# Shaping a minibinder against a Cytophagales restriction endonuclease

Our target is a restriction endonuclease from Cytophagales, or possibly one domain of it: MTNKEAYKLISVLMDIQASAGTKLEHAKNQTLKNASAFIEAYNDKLEDLNIDYCSTDDKGNIIRTAQGHYLFTKDNQRALSKELKKFMDSDVIVPFEIVSTGDKKGLSEPLVEYLAQAGFVRERLRVV

We start from this minibinder of 70 residues: EEDEEEKEEKAKKLIKLFEEAAKNPKAREEFWEEFFKLEKIDSDIVDFILQNYIFPSFFKKYAKLKKKNQ

This is the structural model for those sequences.
């Protein structure tokens, strides 16, 4: 599983509205709990990349906007984007277990299709 | 044969749906539907949106929840 695939799955799972007490809620919550170490490693890597490429003042202090965001030159933004893509296409360092479910109640068909491909939703097929 | 203008319009539409999704469950369903459609056509544009708009929003929310639980 790549970092891109992992963060996409986590984003979808965080957005799911599952009714309390359902198998869908349980699978979502357990998968997100299992992903805690991945989420932290991912955020640490993003922070490291931001720091590596952000603008600094004459004394080496990080320059921030009034909103607290990093500043980047155009060249450094492009370099950061390239490094981020390499990271996204790399395999996860801290893998996590996806807790699957057959419960797809309330999910739209495009979401079910994606979640089935990702291994979160089990499609029930007749054994032939 | 680059449709940079068309890609930019699709990206703007997707960002708008993402922003509306916070307020409206119907916009949220439409956002993911359009996200997966666009991903099949041009994965680079959805990767840009995911990295710069979607993930920062979700991870900021996740970090706040984790901090409260500690």
């Amino acid at each position: 599983m790549t970092n891109k695939e992992a963060y996409k799955l986590i984003s979808v799972l965080m957005d799911i509205q599952a009714s309390a007490g359902t198998k869908l809620e349980h699978a979502k919550n357990q998968t997100l709990k299992n992903a805690s170490a991945f989420i932290e490693a991912y955020n640490d890597k993003l922070e490291d990349l931001n720091i590596d490429y952000c603008s600094t003042d004459d004394k080496g202090n990080i320059i921030r906007t009034a909103q607290g965001h990093y500043l980047f030159t155009k060249d450094n933004q492009r370099a950061l984007s390239k490094e981020l893509k390499k990271f996204m296409d790399s395999d996860v360092i801290v893998p996590f277990e996806i807790v699957s479910t057959g419960d797809k109640k309330g999910l739209s068909e495009p979401l079910v299709e994606y979640l089935a491909q990702a291994g979160f939703v089990r499609e029930r097929l007749r054994v032939v | 044969e680059e449709d940079e203008e068309e890609k930019e319009e699709k990206a703007k539409k997707l960002i708008k749906l993402f922003e509306e999704a916070a307020k409206n469950p119907k916009a949220r369903e439409e956002f993911w539907e359009e996200f997966f459609k666009l991903e099949k056509i041009d994965s680079d544009i959805v990767d840009f949106i995911l990295q710069n708009y979607i993930f920062p929003s979700f991870f900021k929310k996740y970090a706040k929840l984790k901090k409260k639980n500690q």

The site is mostly helical. One target helix presents K4, Y7, K8, S11, V12, M14 and D15, mixing charged and nonpolar groups. Nearby lie a patch around P110, L111 and Y114, and a surface that includes I39, N43 and M88. The binder meets them with its second and third helices.

Every structure and every effect on binding we will see comes from computation, with no experiment behind it. Each variant is built on the working design, the best so far, and compared with it.

## The third helix and the charges facing K4 and K8

We begin with F58Y and K66R, a pair computed to be unfavorable. In the working design, binder F58 rests against target M14, and binder K66 forms a salt bridge with target E40. Both mutations look mild, adding a hydroxyl to a ring and exchanging one positive group for another. Yet the model no longer places the binder reliably, and we cannot say which is responsible.

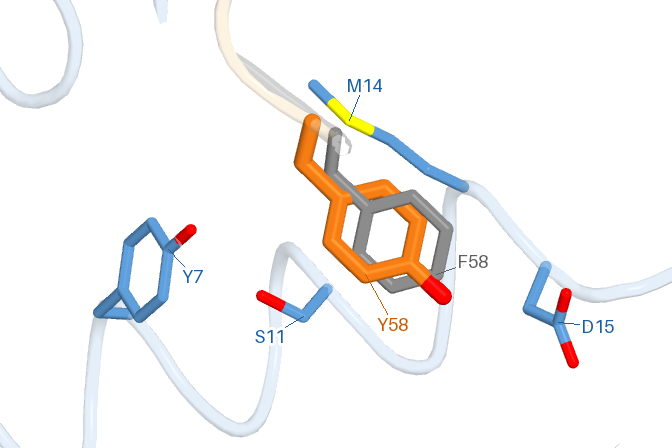
F58Y near target Y7, S11, M14 and D15, with the old side chain gray, the new one orange and target residues blue. These views use one predicted model apiece and draw its polar contacts as dashes; some don't hold up in repeat predictions, and the text doesn't count them.

E39R with D47E is computed to be strongly unfavorable. Binder E39 pairs with target K8, and binder D47 with target K4. Glutamate keeps the charge at 47, while arginine puts a positive charge where it would face a lysine. Repulsion is a reasonable suspicion, but the mutations come together and the resulting pose is uncertain.

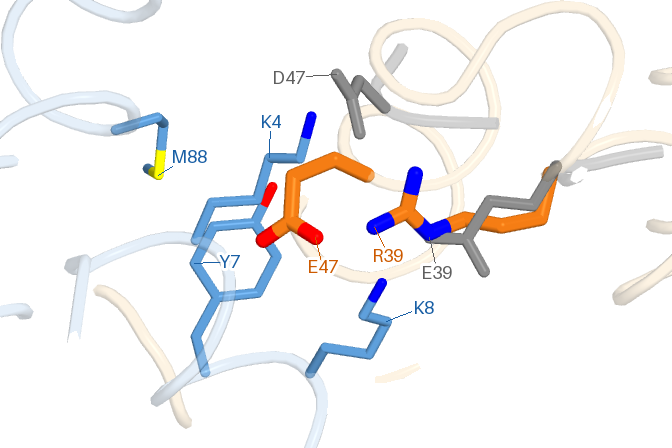
E39R and D47E near target K4, Y7, K8 and M88, with the variant laid onto the earlier design's pose.

For L65Y, the computed effect is strongly unfavorable. Binder L65 has no lasting contact with the target, and the tyrosine variant yields no dependable complex. The contacts offer no explanation.

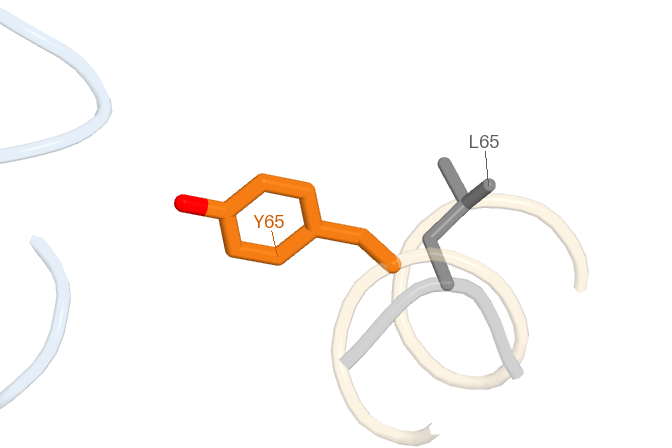
L65Y laid onto the earlier design's pose, with no target residue close enough to be drawn.

Now E39L, by itself, is computed to be unfavorable. Leucine cannot make the salt bridge that binder E39 makes with target K8, and the binder's placement becomes doubtful. Because this is a single mutation, it suggests that the acid is useful here.

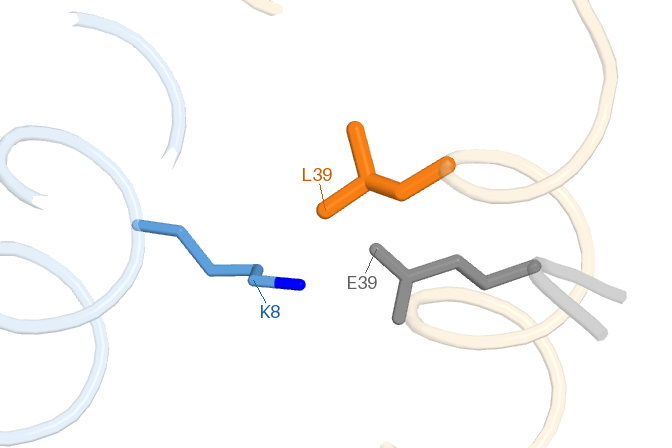
E39L beside target K8.

Combining F36L with E39D also comes out unfavorable in the computation. Binder F36 lies against target Y114, and leucine offers a smaller, nonaromatic surface. Aspartate keeps the charge facing target K8 but shortens its reach by one carbon. Either could matter, and there is no trustworthy structure to consult.

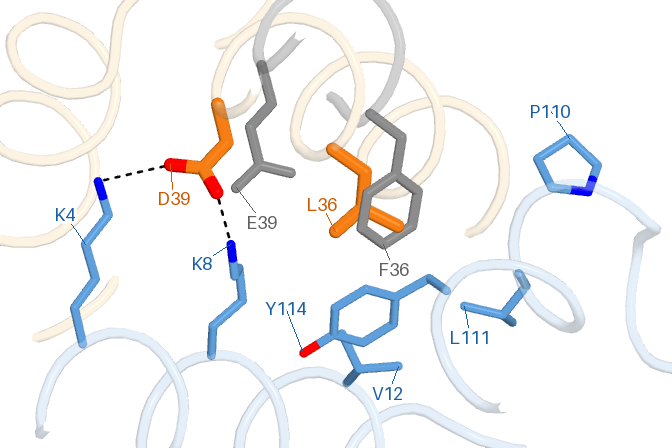
F36L and E39D among target K4, K8, V12, P110, L111 and Y114.

## Around target M14 and D15

F58E is computed to be unfavorable. It replaces the binder ring touching target M14 with a carboxylate, and no clear pose emerges. A charged group is probably a poor partner for methionine's nonpolar side chain.

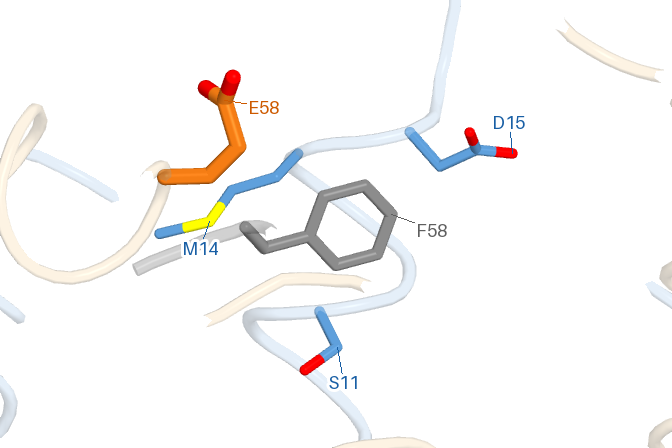
F58E near target S11, M14 and D15.

The computed effect of K61R is favorable. Binder K61 has no consistent partner, whereas R61 lies against target M14 and forms a salt bridge with target D15. Arginine's longer reach and flat, charged tip plausibly suit a place where a nonpolar residue adjoins an acid. Elsewhere, binder E33 gains a hydrogen bond to target S108. We carry K61R into the working design.

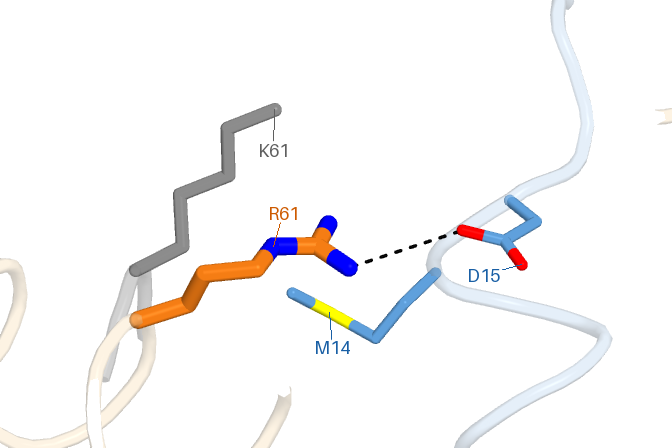
K61R beside target M14 and D15.

## Nonpolar contacts at target M88 and Y114

L50K together with Q51H is computed to be highly unfavorable. Binder L50 sits against target K4 and M88, and binder Q51 against target L84 and M88. A lysine at 50 would bring positive charge toward K4 while removing a nonpolar contact. That is only an inference, since the histidine arrives with it and the model cannot settle on a complex.

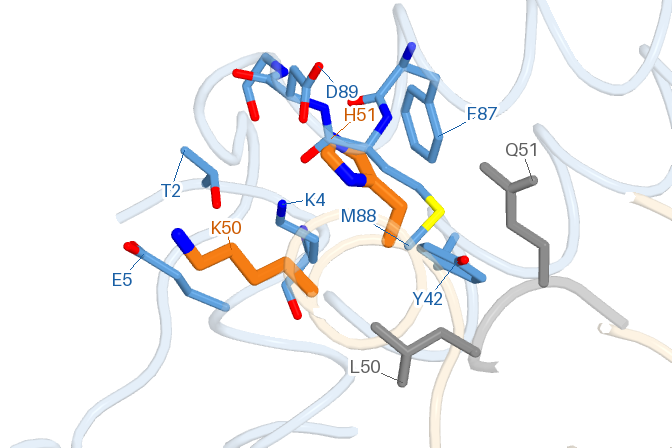
Q51H and L50K near target K4, Y42, F87 and M88, with the variant laid onto the earlier design's pose.

With F36D, the computation gives a strongly unfavorable result. In the current working design, binder F36 nestles against target V12, L111 and Y114. Aspartate is small, charged and costly to strip of water, so it is presumably ill suited to that hydrophobic patch. The variant has no convincing docked arrangement.

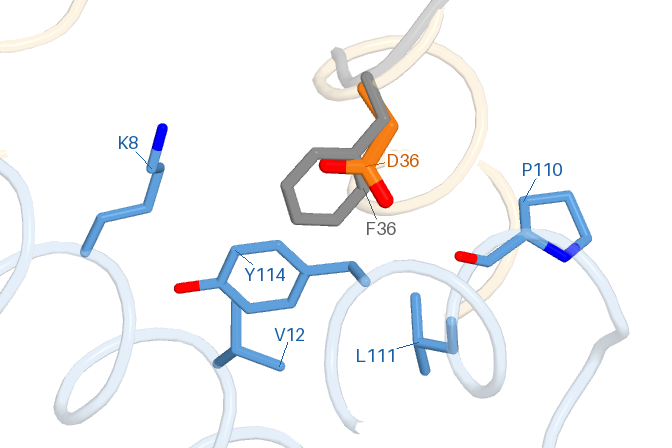
F36D among target K8, V12, P110, L111 and Y114, with the variant laid onto the earlier design's pose.

## The second helix and the loop around target S108

E29T with E39D is computed to be strongly unfavorable. Binder E29 only grazes target S108, while binder E39 holds the salt bridge to target K8. Both side chains get shorter, and the pose becomes unreliable. This is another unfavorable variant containing E39D, but it again has a companion, so we cannot assign the cost.

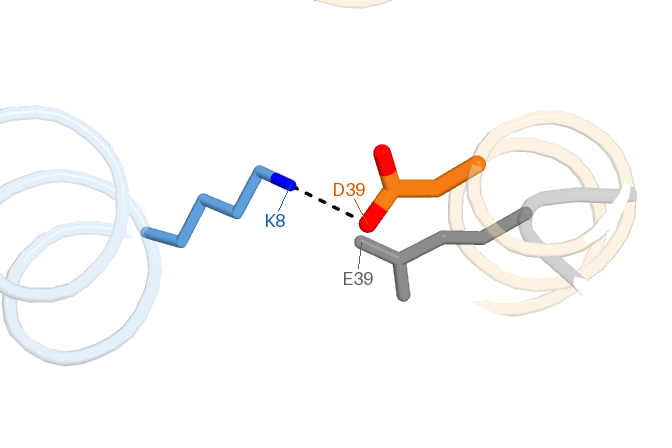
E39D beside target K8.

E29Q alone is computed to be favorable. Where the binder's glutamate just brushes target S108, glutamine hydrogen bonds to the backbone of target G106 and rests against target L111. The amide is similar in size, but it can donate a hydrogen bond and is easier to place by a leucine, which may explain the gain. Binder Q51 also picks up contact with target K85. E29Q joins K61R in the working design.

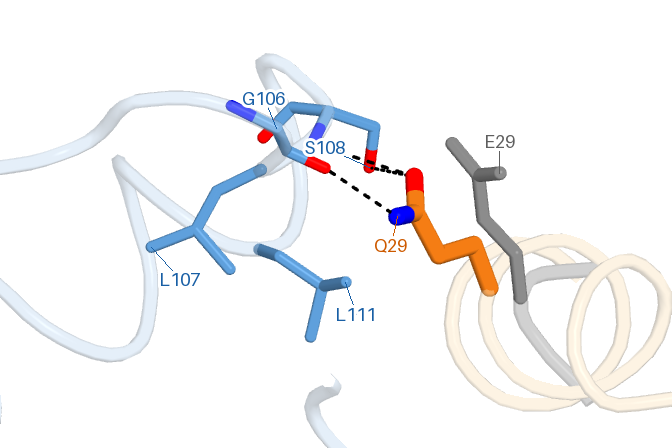
E29Q near target G106, L107, S108 and L111.

Next comes E33D, with an unfavorable computed effect. Binder E33 hydrogen bonds to target S108 and touches target P110. Aspartate keeps the proline contact but loses the hydrogen bond. With the charge unchanged, the likely issue is reach.

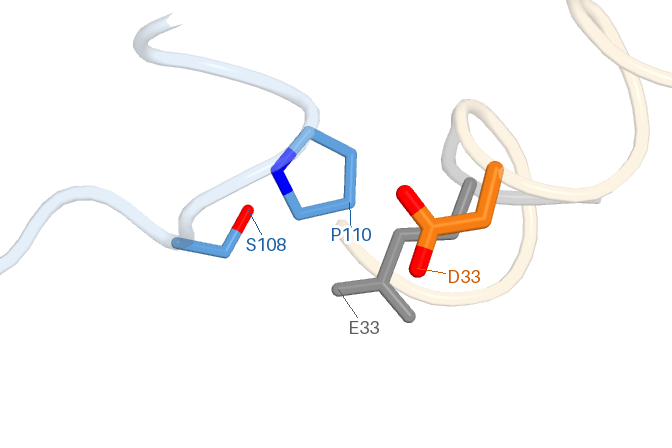
E33D beside target S108 and P110.

## Along the target helix from K8 to Q17

F35N is computed to be very unfavorable. Binder F35 leans on target K8, whose hydrocarbon stem can serve as a nonpolar surface. A small, polar asparagine would cover that surface poorly and may support the binder's own helix less well. The model gives no firm placement for this variant.

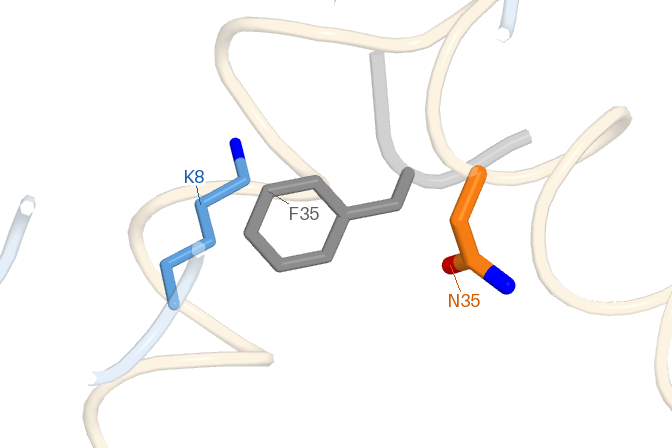
F35N beside target K8.

The pair E39K and R61K is likewise strongly unfavorable by computation. The first mutation turns the binder's partner for target K8 into a like charge. The second removes the arginine that meets target M14 and D15. The pose is uncertain and we cannot divide the cost, though earlier single mutations give us reason to suspect both.

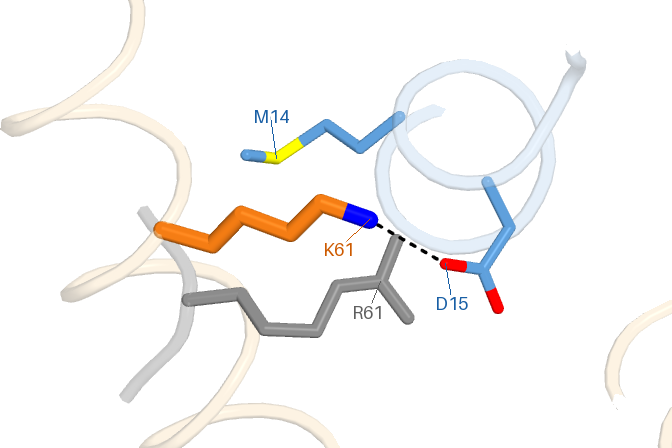
R61K beside target M14 and D15.

P25K with F35M is computed to be unfavorable. Binder K25 keeps the proline's contact with target Q17, but brings its positive charge close to target K28. Binder M35 does not maintain the phenylalanine's contact with target K8. Repulsion and lost packing are both plausible contributors.

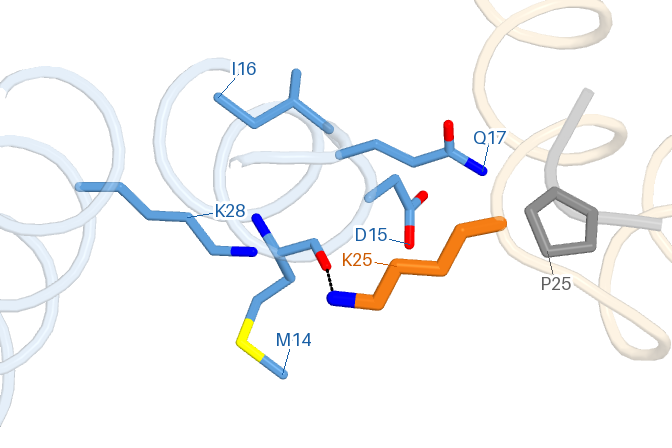
P25K near target M14, D15, I16, Q17 and K28.

For W32L, the computed outcome is strongly unfavorable. Binder W32 spans target K8, S11, V12 and D15, and hydrogen bonds to D15. Leucine remains hydrophobic but has neither the broad ring nor its NH donor. The model loses confidence in the complex, consistent with this tryptophan acting as an anchor.

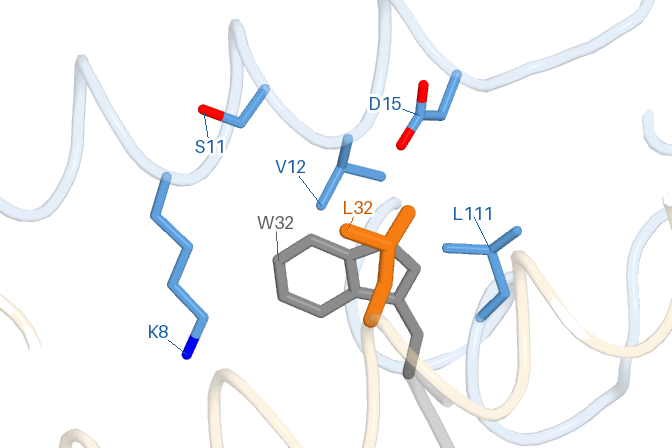
W32L among target K8, S11, V12, D15 and L111.

## The length of the third helix

Q51D with L65Y is computed to be favorable. Binder Q51 touches target K85, whereas D51 forms a salt bridge with target K4. Binder L65 scarcely reaches target M14, whereas Y65 lies against target M14 and L32 and hydrogen bonds to target N29. Elsewhere, binder Q29 gains a hydrogen bond to the backbone of target Q17, binder F36 gains contact with target K8 and V12, and binder E33 leaves target P110.

Recall that L65Y alone was computed to be strongly unfavorable in the starting design. It now has K61R, E29Q and Q51D for company, so its effect may depend on context, or the aspartate may supply the benefit. We carry both mutations forward.

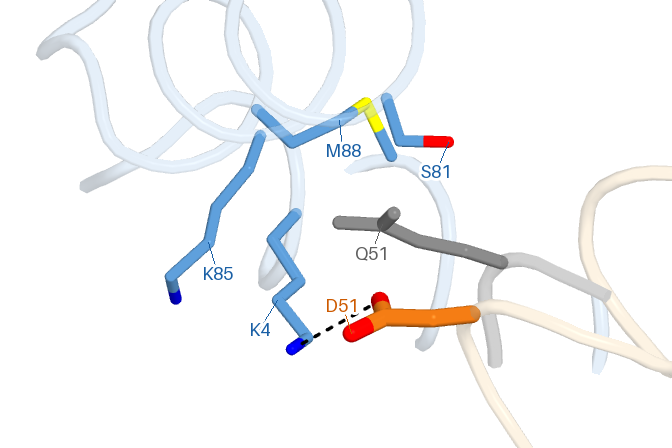
Q51D near target K4, S81, K85 and M88.

F55L and K68E together give a favorable computed result. Binder F55 contacts target K4, Y7, K8 and M88. L55 keeps K4 and M88, and its backbone hydrogen bonds to target Y42. Binder position 68 has no stable target contact with either residue.

The wider interface shifts too. Binder Q29 gains a backbone-to-backbone hydrogen bond with target D15, and binder W32 gains contact with target K8. Binder R61 trades its salt bridge to target D15 for a hydrogen bond to target S11. Binder F58 leaves target M14, and binder K66 loses its salt bridge to target E40. The smaller leucine may let the helix reseat, although an indirect effect of K68E remains possible. Both enter the working design.

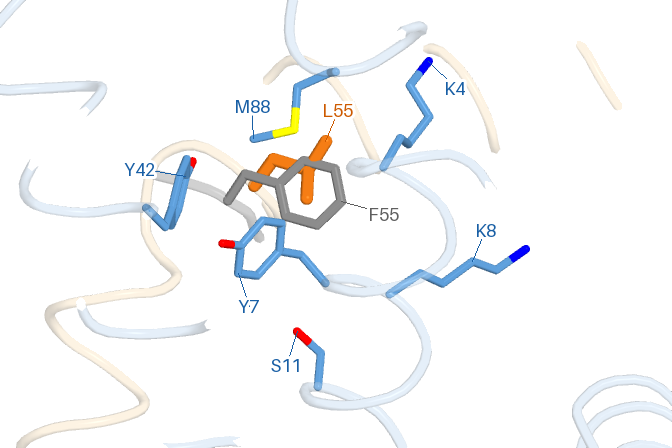
F55L among target K4, Y7, K8, S11, Y42 and M88.

## Binder position 28 and target D15

R28H is computed to be unfavorable. Binder R28 rests on target D15, and histidine keeps that contact while adding a hydrogen bond. Binder D47 also gains a salt bridge with target K4, but binder Q29 loses its backbone hydrogen bond to D15. That loss, or the loss of positive charge near an acid, may outweigh the additions. New contacts alone do not guarantee a better prediction.

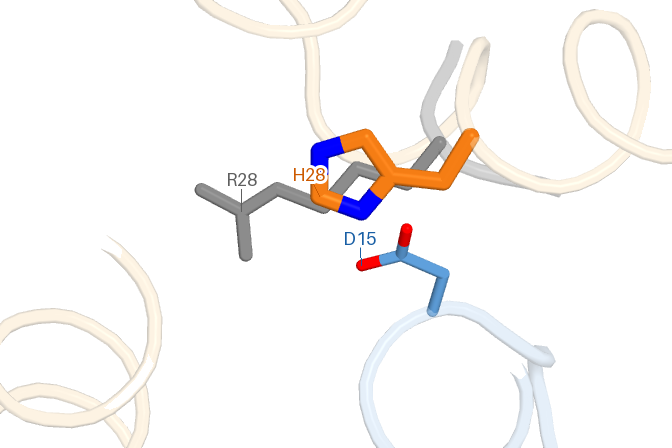
R28H beside target D15.

## The whole interface

The best design overall carries E29Q, Q51D, F55L, K61R, L65Y and K68E: EEDEEEKEEKAKKLIKLFEEAAKNPKARQEFWEEFFKLEKIDSDIVDFILDNYILPSFFKRYAKYKKENQ

Its computed binding is far more favorable than that of the starting design, and its interface is predicted with confidence.

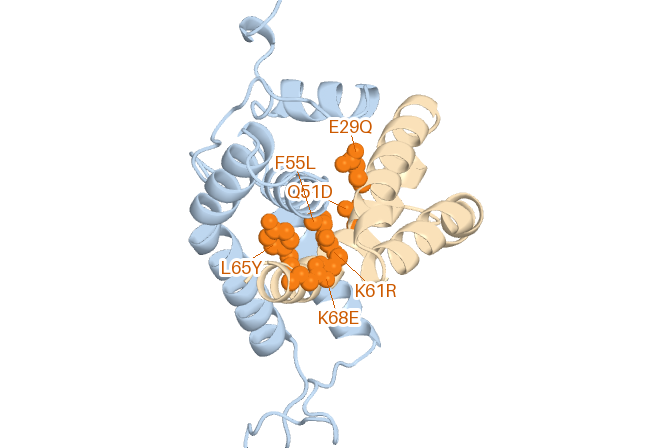
The whole final complex, with the target pale blue, the binder pale orange and side chains that differ from the start as orange spheres.

So what does this target want? On the binder's second helix, the predictions favor an aromatic center: W32 across target S11, V12 and D15, F35 on target K8, and F36 on the patch of target V12, L111 and Y114. Around it, they favor a neutral amide at 29 to bond with the target backbone, full-length glutamate at 33 to reach target S108, and arginine over histidine at 28.

Acids face the target's lysines in the best model, with binder E39 at K8 and binder D51 at K4. Along the third helix, binder L50, L55, F58 and Y62 supply nonpolar packing, and position 61 prefers arginine to lysine. Binder Y65 meets target M14 and L32, though the support for D51, L55 and Y65 comes only from paired mutations.

The predictions argue against shrinking the second helix's aromatics, putting acids at binder positions 36 or 58, and removing the acid at 39. More tentatively, they also discourage adding positive charge beside target K4, K8 or K28.